Scientist: What surface of the target does this nanobody cover? The target is a DNA-binding protein from Actinomycetes, possibly just one domain of it.

Target sequence: MQGEHTIRLHHTGSRLHGTNDPADGESRLTLDLSVSGAIATGTWKERTAPTGYYRGAVYHGTIQLVVSPHARGMNGRWLGFGKNFIVNSGDWHLEWLEA

Starting nanobody: QVQLVESGGGLVQAGGSLRLSCAVSGRTSSILLVGWFRQAPGKEREFVAGILWKGGPTYVADSAKGRFTISRDNAKNSVYLQMDSLKPEDTALYYCAAGTGFFAVDISDPDRYSYWGQGTQVTVSS

Predicted complex (target, then binder):
Amino acid sequence: MQGEHTIRLHHTGSRLHGTNDPADGESRLTLDLSVSGAIATGTWKERTAPTGYYRGAVYHGTIQLVVSPHARGMNGRWLGFGKNFIVNSGDWHLEWLEA
Amino acid sequence: QVQLVESGGGLVQAGGSLRLSCAVSGRTSSILLVGWFRQAPGKEREFVAGILWKGGPTYVADSAKGRFTISRDNAKNSVYLQMDSLKPEDTALYYCAAGTGFFAVDISDPDRYSYWGQGTQVTVSS
């Protein structure tokens, strides 16, 4: 896949564990999700690369995703926590790249 | 990886305008956000404005709100900072920075950004 991040998901029982393989300057992501039916719910942690003006930061939050019935993907929303008790959220999409 | 090159800085009178450009090249597919920061002599780098790489909301620091606008030209892989109503206190070295990753948390934090340009000087005379 050109132009997209790749996350590897490992499904064991009712759990999904995800991680990426970051290149230099890219973040490291960990997903730890509990699956019930078509819904995956859990946490994420992201460590930014230790480059630039300041060293990398660790961010964490929650995420809930729904699996498409025919899909090759999941859609959902995330919450994350920044400095000074700021909360961010947004949409998030995954598309299946291989069977 | 990702390279960023700023341009458009210069000397301008108070009340004037400048448009800064940030040309982004390399592995742009990994970019989540682009931000402008500035650093005046003797001060820490401070956030000026930020934008999600693929589009979405923009963010502008309180000190620049109503005066500065950030935008992106998808065709040119460039991000712009339009600076209007410039004040002497806007004088600084302006940096373009790119952050990779998955979740746009804390966009005003320099630690969120992995790639930095060399900067372009903006000088506002009274």
């Amino acid at each position: 896949m050109q132009g997209e991040h790749t996350i590897r998901l490992h499904h064991t029982g009712s759990r999904l564990h995800g991680t990426n393989d970051p290149a230099d300057g890219e973040s490291r992501l960990t997903l730890d999700l509990s699956v019930s039916g078509a819904i995956a719910t859990g946490t994420w942690k992201e460590r930014t690369a230790p480059t630039g003006y300041y060293r990398g930061a660790v961010y964490h939050g929650t995420i809930q995703l729904v699996v498409s019935p025919h899909a090759r993907g999941m859609n959902g929303r995330w919450l994350g926590f920044g400095k000074n008790f700021i909360v961010n959220s947004g949409d998030w999409h995954l598309e299946w790249l291989e069977a | 990886q990702v390279q960023l090159v700023e341009s458009g800085g210069g000397l301008v009178q108070a009340g004037g305008s400048l448009r800064l450009s940030c040309a982004v090249s390399g592995r742009t597919s990994s970019i989540l956000l682009v931000g402008w920061f500035r650093q005046a002599p003797g001060k820490e780098r401070e956030f000026v404005a930020g934008i999600l790489w693929k589009g979405g909301p923009t963010y502008v620091a309180d000190s620049a709100k109503g005066r500065f606008t950030i935008s992106r030209d998808n065709a040119k892989n460039s991000v712009y900072l339009q600076m209007d109503s410039l004040k002497p206190e806007d004088t600084a070295l302006y940096y373009c920075a790119a952050g990779t990753g998955f979740f746009a948390v804390d966009i005003s934090d320099p630690d969120r950004y992995s790639y930095w340009g060399q900067g372009t000087q903006v000088t506002v005379s009274s």

Colleague: It covers a patch of strands rich in nonpolar side chains, including the target's Leu29, Trp44, Tyr59, Ile63, Trp78 and Trp92. Polar and charged residues such as Glu26, Glu46 and Lys83 lie in and around it. The binder's CDR3 makes most of the contacts. Numbering is sequential along each chain, with no antibody scheme. All the structures and binding changes here are computational predictions, not observations.

Scientist: What does Asp111Ile, in CDR3, do to the starting design?

Colleague: It is predicted to be neutral. Asp111 lies against the target's Tyr54, and its backbone hydrogen-bonds to Thr48. Isoleucine keeps the Tyr54 contact but loses the bond. In this setting the acidic side chain seems dispensable, and the starting design remains the incumbent, our best so far.

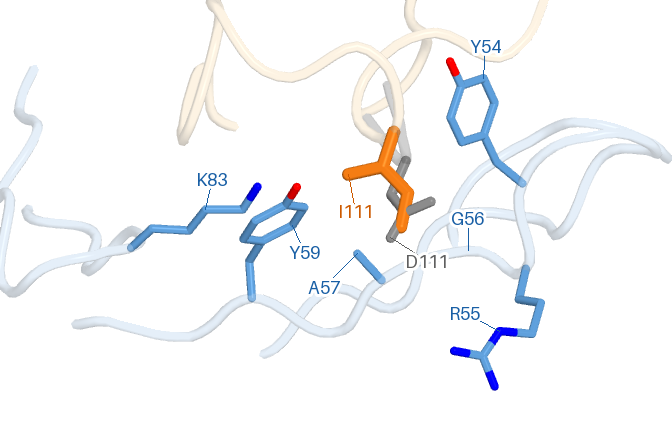
Asp111Ile near the target's Tyr54, Tyr59 and Lys83, with the old side chain in gray, the new one in orange and target residues in blue. Each close-up shows one of several predicted models, with close polar atoms joined by dashes; the text follows the consensus of the predictions, so the two can differ.

Scientist: How about Phe103Pro, in the same loop?

Colleague: That candidate is predicted to bind far more weakly. Phe103 nestles among the target's Leu29, Trp44, Ile63, Trp78 and Trp92, with a backbone hydrogen bond to Glu46. The proline version cannot be placed reliably, so its contacts are unknown. Proline lacks both an aromatic ring and a backbone NH, and it restricts the loop's shape, any of which could matter. Phenylalanine stays.

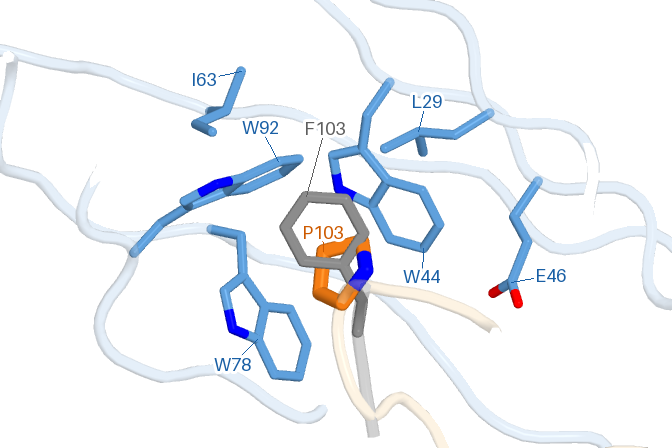
Phe103Pro with the target's Leu29, Trp44, Glu46, Ile63, Trp78 and Trp92.

Scientist: And its neighbor, Ala104Val?

Colleague: The mutation is predicted to be beneficial. Alanine only grazes the target's Trp78 and Asn88. With valine, the backbone at binder positions 104 and 105 hydrogen-bonds to Asn88, while Asp106 gives up its own bond there and its contact with Gly82. The binder's Ser30 also gains a hydrogen bond to the target's Glu26. Valine favors an extended backbone, so it may help by settling the loop. This becomes the incumbent.

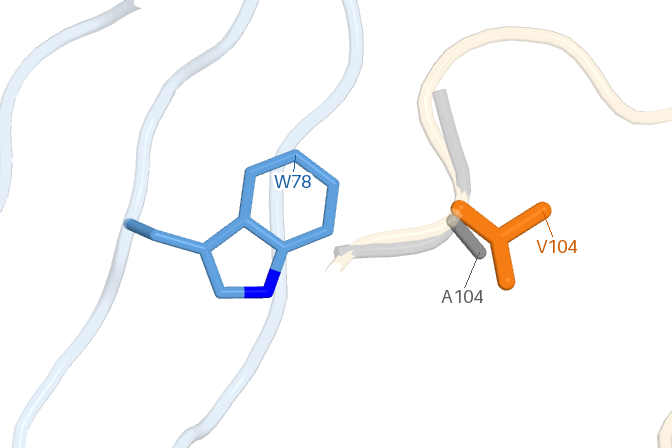
Ala104Val beside the target's Trp78.

Scientist: What comes of adding Ser114Met, toward the end of CDR3?

Colleague: Predicted binding hardly changes. In the incumbent, Ser114 only skims the target's Gly25, Thr48 and Ala49. Methionine rests against Gly25 and Thr48 and makes a backbone hydrogen bond to Thr51. However, the binder's Ser30 loses its hold on Glu26, and Thr100 loses a bond to the target's Ser27 backbone. The gains and losses may cancel, and serine stays.

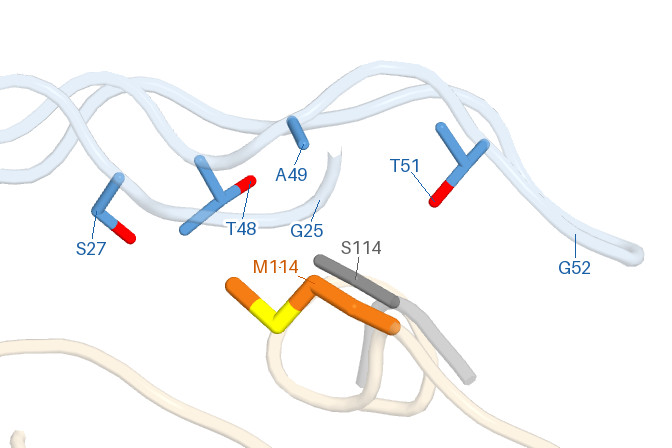
Ser114Met near the target's Gly25, Thr48, Ala49 and Thr51.

Scientist: What about Arg112Leu, also in CDR3?

Colleague: This candidate is predicted to bind far more tightly. Arg112 forms a salt bridge with the target's Glu46 and touches Thr48 and Tyr59, and leucine keeps only the Tyr59 contact. Elsewhere the binder's Leu32 meets the target's Gln2, Gln39 hydrogen-bonds to Tyr53, and the Thr100 backbone bonds to His5, while Ser30 and Thr100 leave Glu26.

A salt bridge does not always repay the cost of taking charges out of water. Leucine may avoid that cost and fit better beside Tyr59, letting the binder reseat. The new incumbent carries Ala104Val and Arg112Leu.

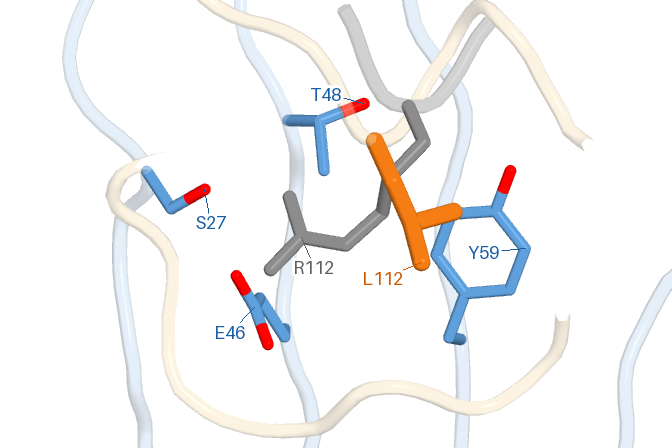
Arg112Leu with the target's Glu46, Thr48 and Tyr59.

Scientist: Over in CDR1, how does Leu32Gln fare?

Colleague: It comes out neutral in the prediction. Leu32 leans on the target's Gln2, whereas glutamine only brushes Met1, Gln2 and Gly3. The binder's Val104 gains a backbone bond to Asn88, and Phe102 loses its Ser27 contact and its backbone bond to Trp92. The leucine's contact appears to count for little, and the incumbent stands.

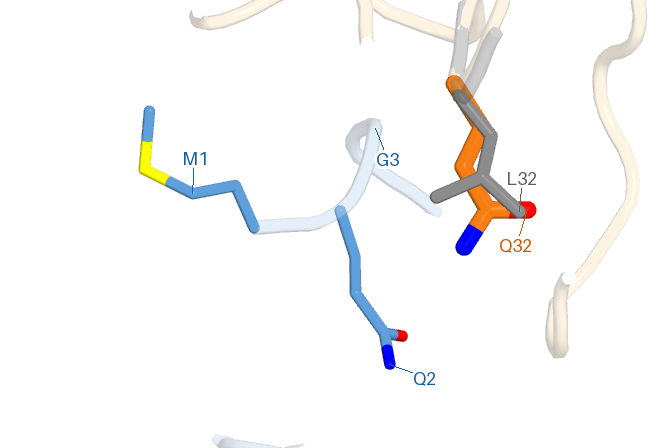
Leu32Gln beside the target's Met1, Gln2 and Gly3.

Scientist: Back in CDR3, what does Leu112Ile do?

Colleague: It is predicted to be strongly deleterious. Isoleucine keeps leucine's contact with the target's Tyr59 and adds Thr48. The binder's Val104 and Ser114 gain hydrogen bonds, and Phe102 loses its bond to Trp92, but that loss also accompanies the neutral Leu32Gln. The contacts do not explain so large a drop. Isoleucine branches closer to the backbone, which may strain the loop. Being nonpolar is evidently not enough here, and leucine stays.

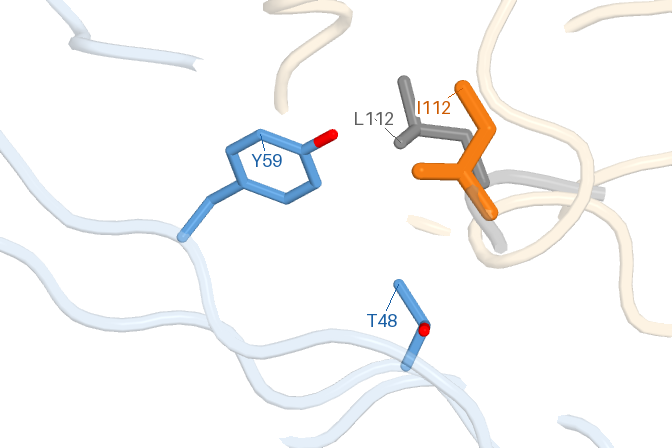
Leu112Ile with the target's Thr48 and Tyr59.

Scientist: And the same swap in CDR1, Leu32Ile?

Colleague: There the prediction is neutral. The contact with the target's Gln2 fades to a light touch on Gln2 and Gly3, and Phe102 again loses its bond to Trp92. Since glutamine and isoleucine are both tolerated, this position seems undemanding. The incumbent keeps its leucine.

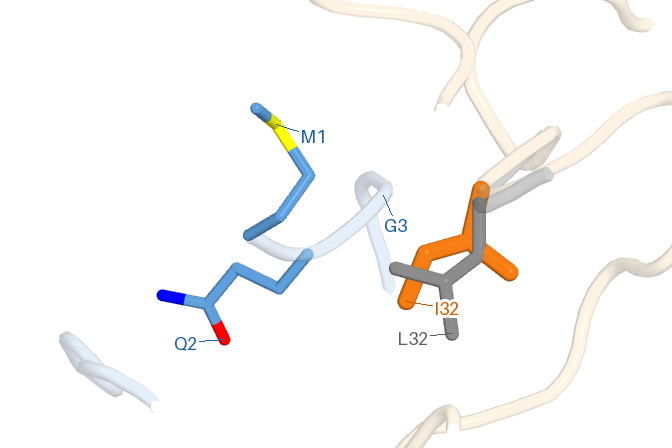
Leu32Ile near the target's Met1, Gln2 and Gly3.

Scientist: What happens with Lys54Met, in CDR2?

Colleague: The candidate is predicted to bind more weakly. Lys54 lies along the target's Met1, while methionine only just reaches Gln2. The binder's Ser114 gains hydrogen bonds to Gly25 and Thr51, but Gln39 loses its bond to Tyr53 and Phe102 its bond to Trp92. Lysine may help position the binder, or its charge may suit the target's nearby Glu4, though the incumbent has no salt bridge there. Lysine is retained.

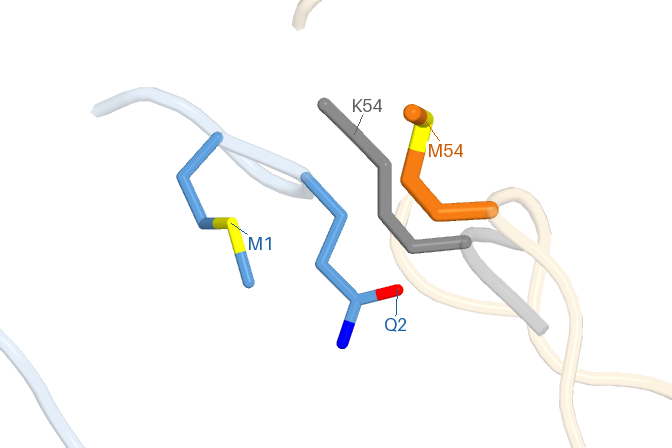
Lys54Met beside the target's Met1 and Gln2.

Scientist: Does Ser30Ala, in CDR1, make a difference?

Colleague: It is predicted to be neutral. Serine and alanine both sit at the fringe of the target's Gly3, Glu4 and His5. The serine's bond to Glu26 is already absent in the incumbent, so its hydroxyl probably has little to contribute. The mutation is not carried forward.

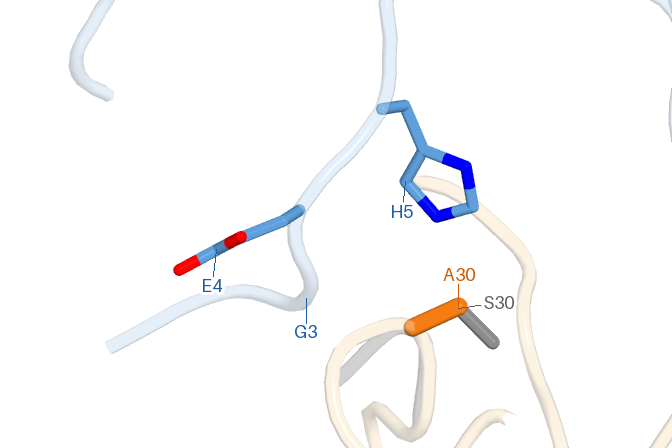
Ser30Ala near the target's Gly3, Glu4 and His5.

Scientist: How does Phe103Tyr turn out, in CDR3?

Colleague: The prediction is deleterious. Tyrosine keeps the contacts with the target's Leu29, Trp44, Trp78 and Trp92, and the backbone bond to Glu46, but no longer meets Ile63. The binder's Ser114 gains a bond to Gly25, and Phe102 loses its bond to Trp92. A hydroxyl needs room and a polar partner, and this nonpolar pocket probably offers neither. Together with the proline result, that suggests a preference for a plain aromatic ring, so phenylalanine stays.

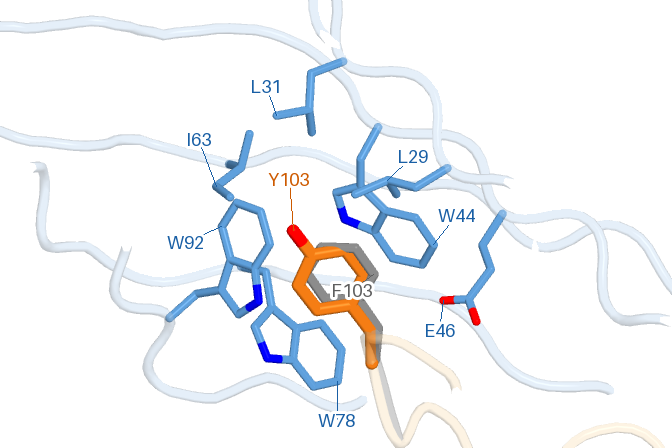
Phe103Tyr among the target's Leu29, Trp44, Ile63, Trp78 and Trp92.

Scientist: And Pro110Met, further along that loop?

Colleague: That candidate is expected to bind more weakly. Pro110 sits against the target's Tyr54, whereas methionine contacts Tyr53. The binder's framework loses the Gln39 bond to Tyr53 and the Arg45 contact with Tyr54, and Phe102 loses its Trp92 bond. A new salt bridge from the binder's Lys54 to Glu4 and new bonds to the target's Gly25 do not compensate. Proline's rigid ring may hold the loop so that both CDR3 and the framework meet these tyrosines. It is kept.

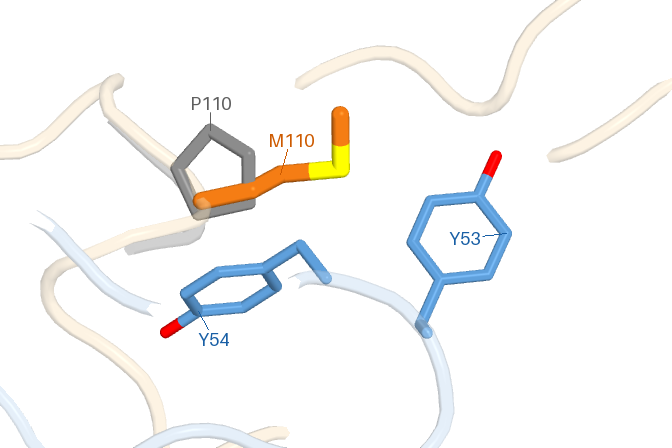
Pro110Met with the target's Tyr53 and Tyr54.

Scientist: What about Tyr115Lys, at the end of CDR3?

Colleague: Binding is predicted to stay about the same. Tyr115 lies against the target's Glu26 and hydrogen-bonds to it. Lysine makes only glancing contact with Asp24 and Gly25, and forms no salt bridge despite the acidic surroundings. Water may compete well for contacts on this loop, making them cheap to lose. The incumbent is unchanged.

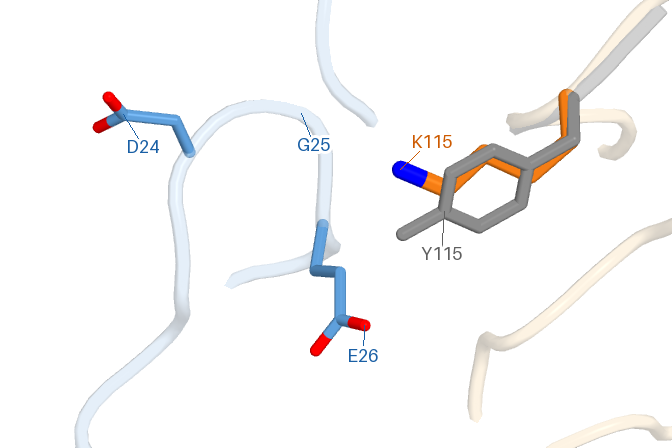
Tyr115Lys beside the target's Asp24, Gly25 and Glu26.

Scientist: How does Ser29Arg do, in CDR1?

Colleague: The predicted effect is neutral. Ser29 makes a backbone-to-backbone hydrogen bond with the target's Glu4. Arginine preserves it and also lies against Glu4, without forming a salt bridge. A backbone bond can survive a change of side chain, which probably explains the tolerance. Serine stays.

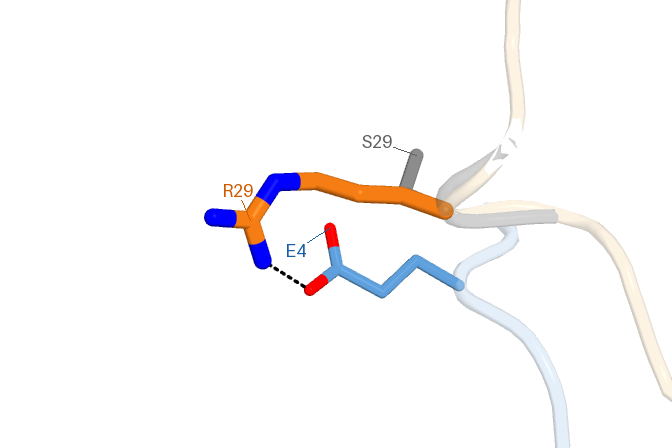
Ser29Arg next to the target's Glu4.

Scientist: What does Asp111Ser do to CDR3?

Colleague: It is predicted to be deleterious. In the incumbent, Asp111 forms a salt bridge with the target's Lys83, hydrogen-bonds to the Gly56 backbone and nestles against Gly56 and Ala57. Serine keeps only the backbone bond to Thr48. Once more Ser114 gains its Gly25 bond and Phe102 loses its Trp92 bond.

The neutral Asp111Ile belongs to the starting design, where aspartate lacks those side-chain bonds. The position's value may therefore depend on how the loop sits, although isoleucine's bulk could also help where serine cannot. Aspartate stays.

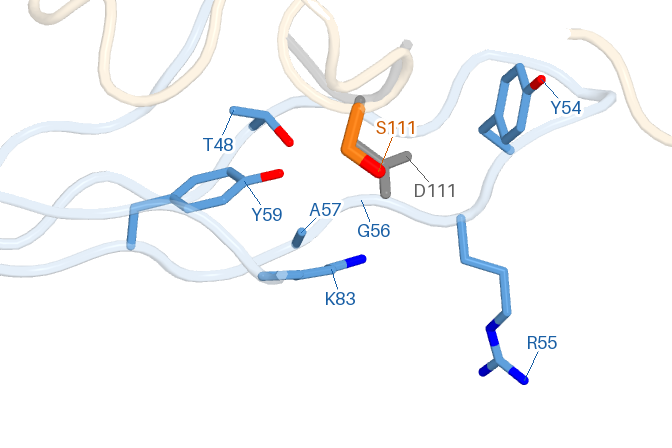
Asp111Ser with the target's Thr48, Gly56, Ala57 and Lys83.

Scientist: And Val105Asn, in the same loop?

Colleague: This candidate is predicted to bind much more weakly. Val105 fits against the target's Trp44, Tyr59, Trp78, Gly80, Phe81 and Gly82. Asparagine keeps the backbone bond to Asn88 and adds a hydrogen bond to the Phe81 backbone, but loses Trp78 and both glycines. The binder's Ser114 and Tyr115 also gain bonds to the target's Gly25 and Asp24. The new bonds probably cannot make up for poorer packing and a polar amide in an aromatic hollow. Valine stays.

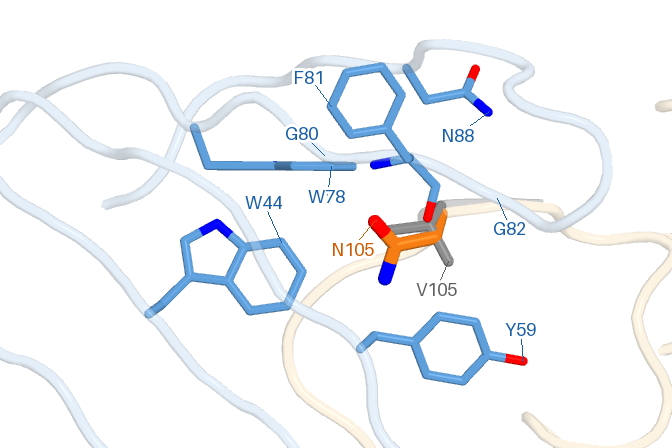
Val105Asn among the target's Trp44, Tyr59, Trp78, Gly80, Phe81 and Gly82.

Scientist: Which design is the best overall?

Colleague: The one carrying Ala104Val and Arg112Leu. It is predicted to bind far more tightly than the starting nanobody, and its interface is modelled with confidence.

Final sequence: QVQLVESGGGLVQAGGSLRLSCAVSGRTSSILLVGWFRQAPGKEREFVAGILWKGGPTYVADSAKGRFTISRDNAKNSVYLQMDSLKPEDTALYYCAAGTGFFVVDISDPDLYSYWGQGTQVTVSS

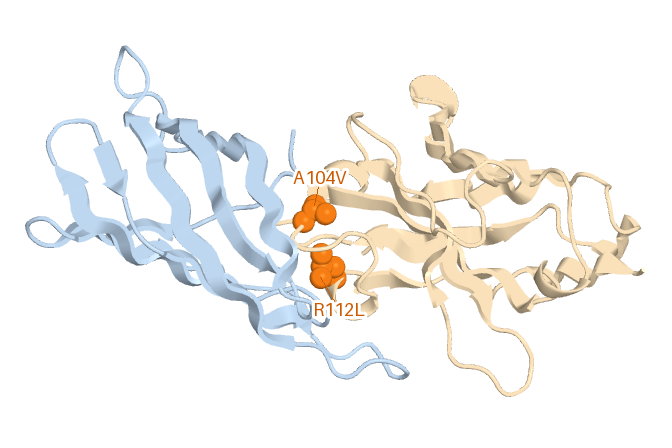
The final complex, with the target in pale blue, the binder in pale orange and the side chains changed by Ala104Val and Arg112Leu as orange spheres.

Scientist: So what does this target want from a binder?

Colleague: The predictions favor a CDR3 that fits closely onto its nonpolar strands. That means phenylalanine at binder position 103, in the pocket by the target's Trp44, Ile63 and Trp92, and compact, nonpolar valine at 105. Phe102 also makes broad contact, though no candidate tests it. Valine is preferred to alanine at 104, and leucine at 112, beside the target's Tyr59, to both arginine and isoleucine.

Around that core, they favor proline at 110 against the target's Tyr54, aspartate at 111 facing Lys83, and lysine at CDR2 position 54. Binder positions 29, 30, 32, 114 and 115 tolerate the mutations tried but gain nothing from them. The predictions argue against polar groups at 103 or 105, proline at 103, and trading a close fit in the core for extra hydrogen bonds at the rim.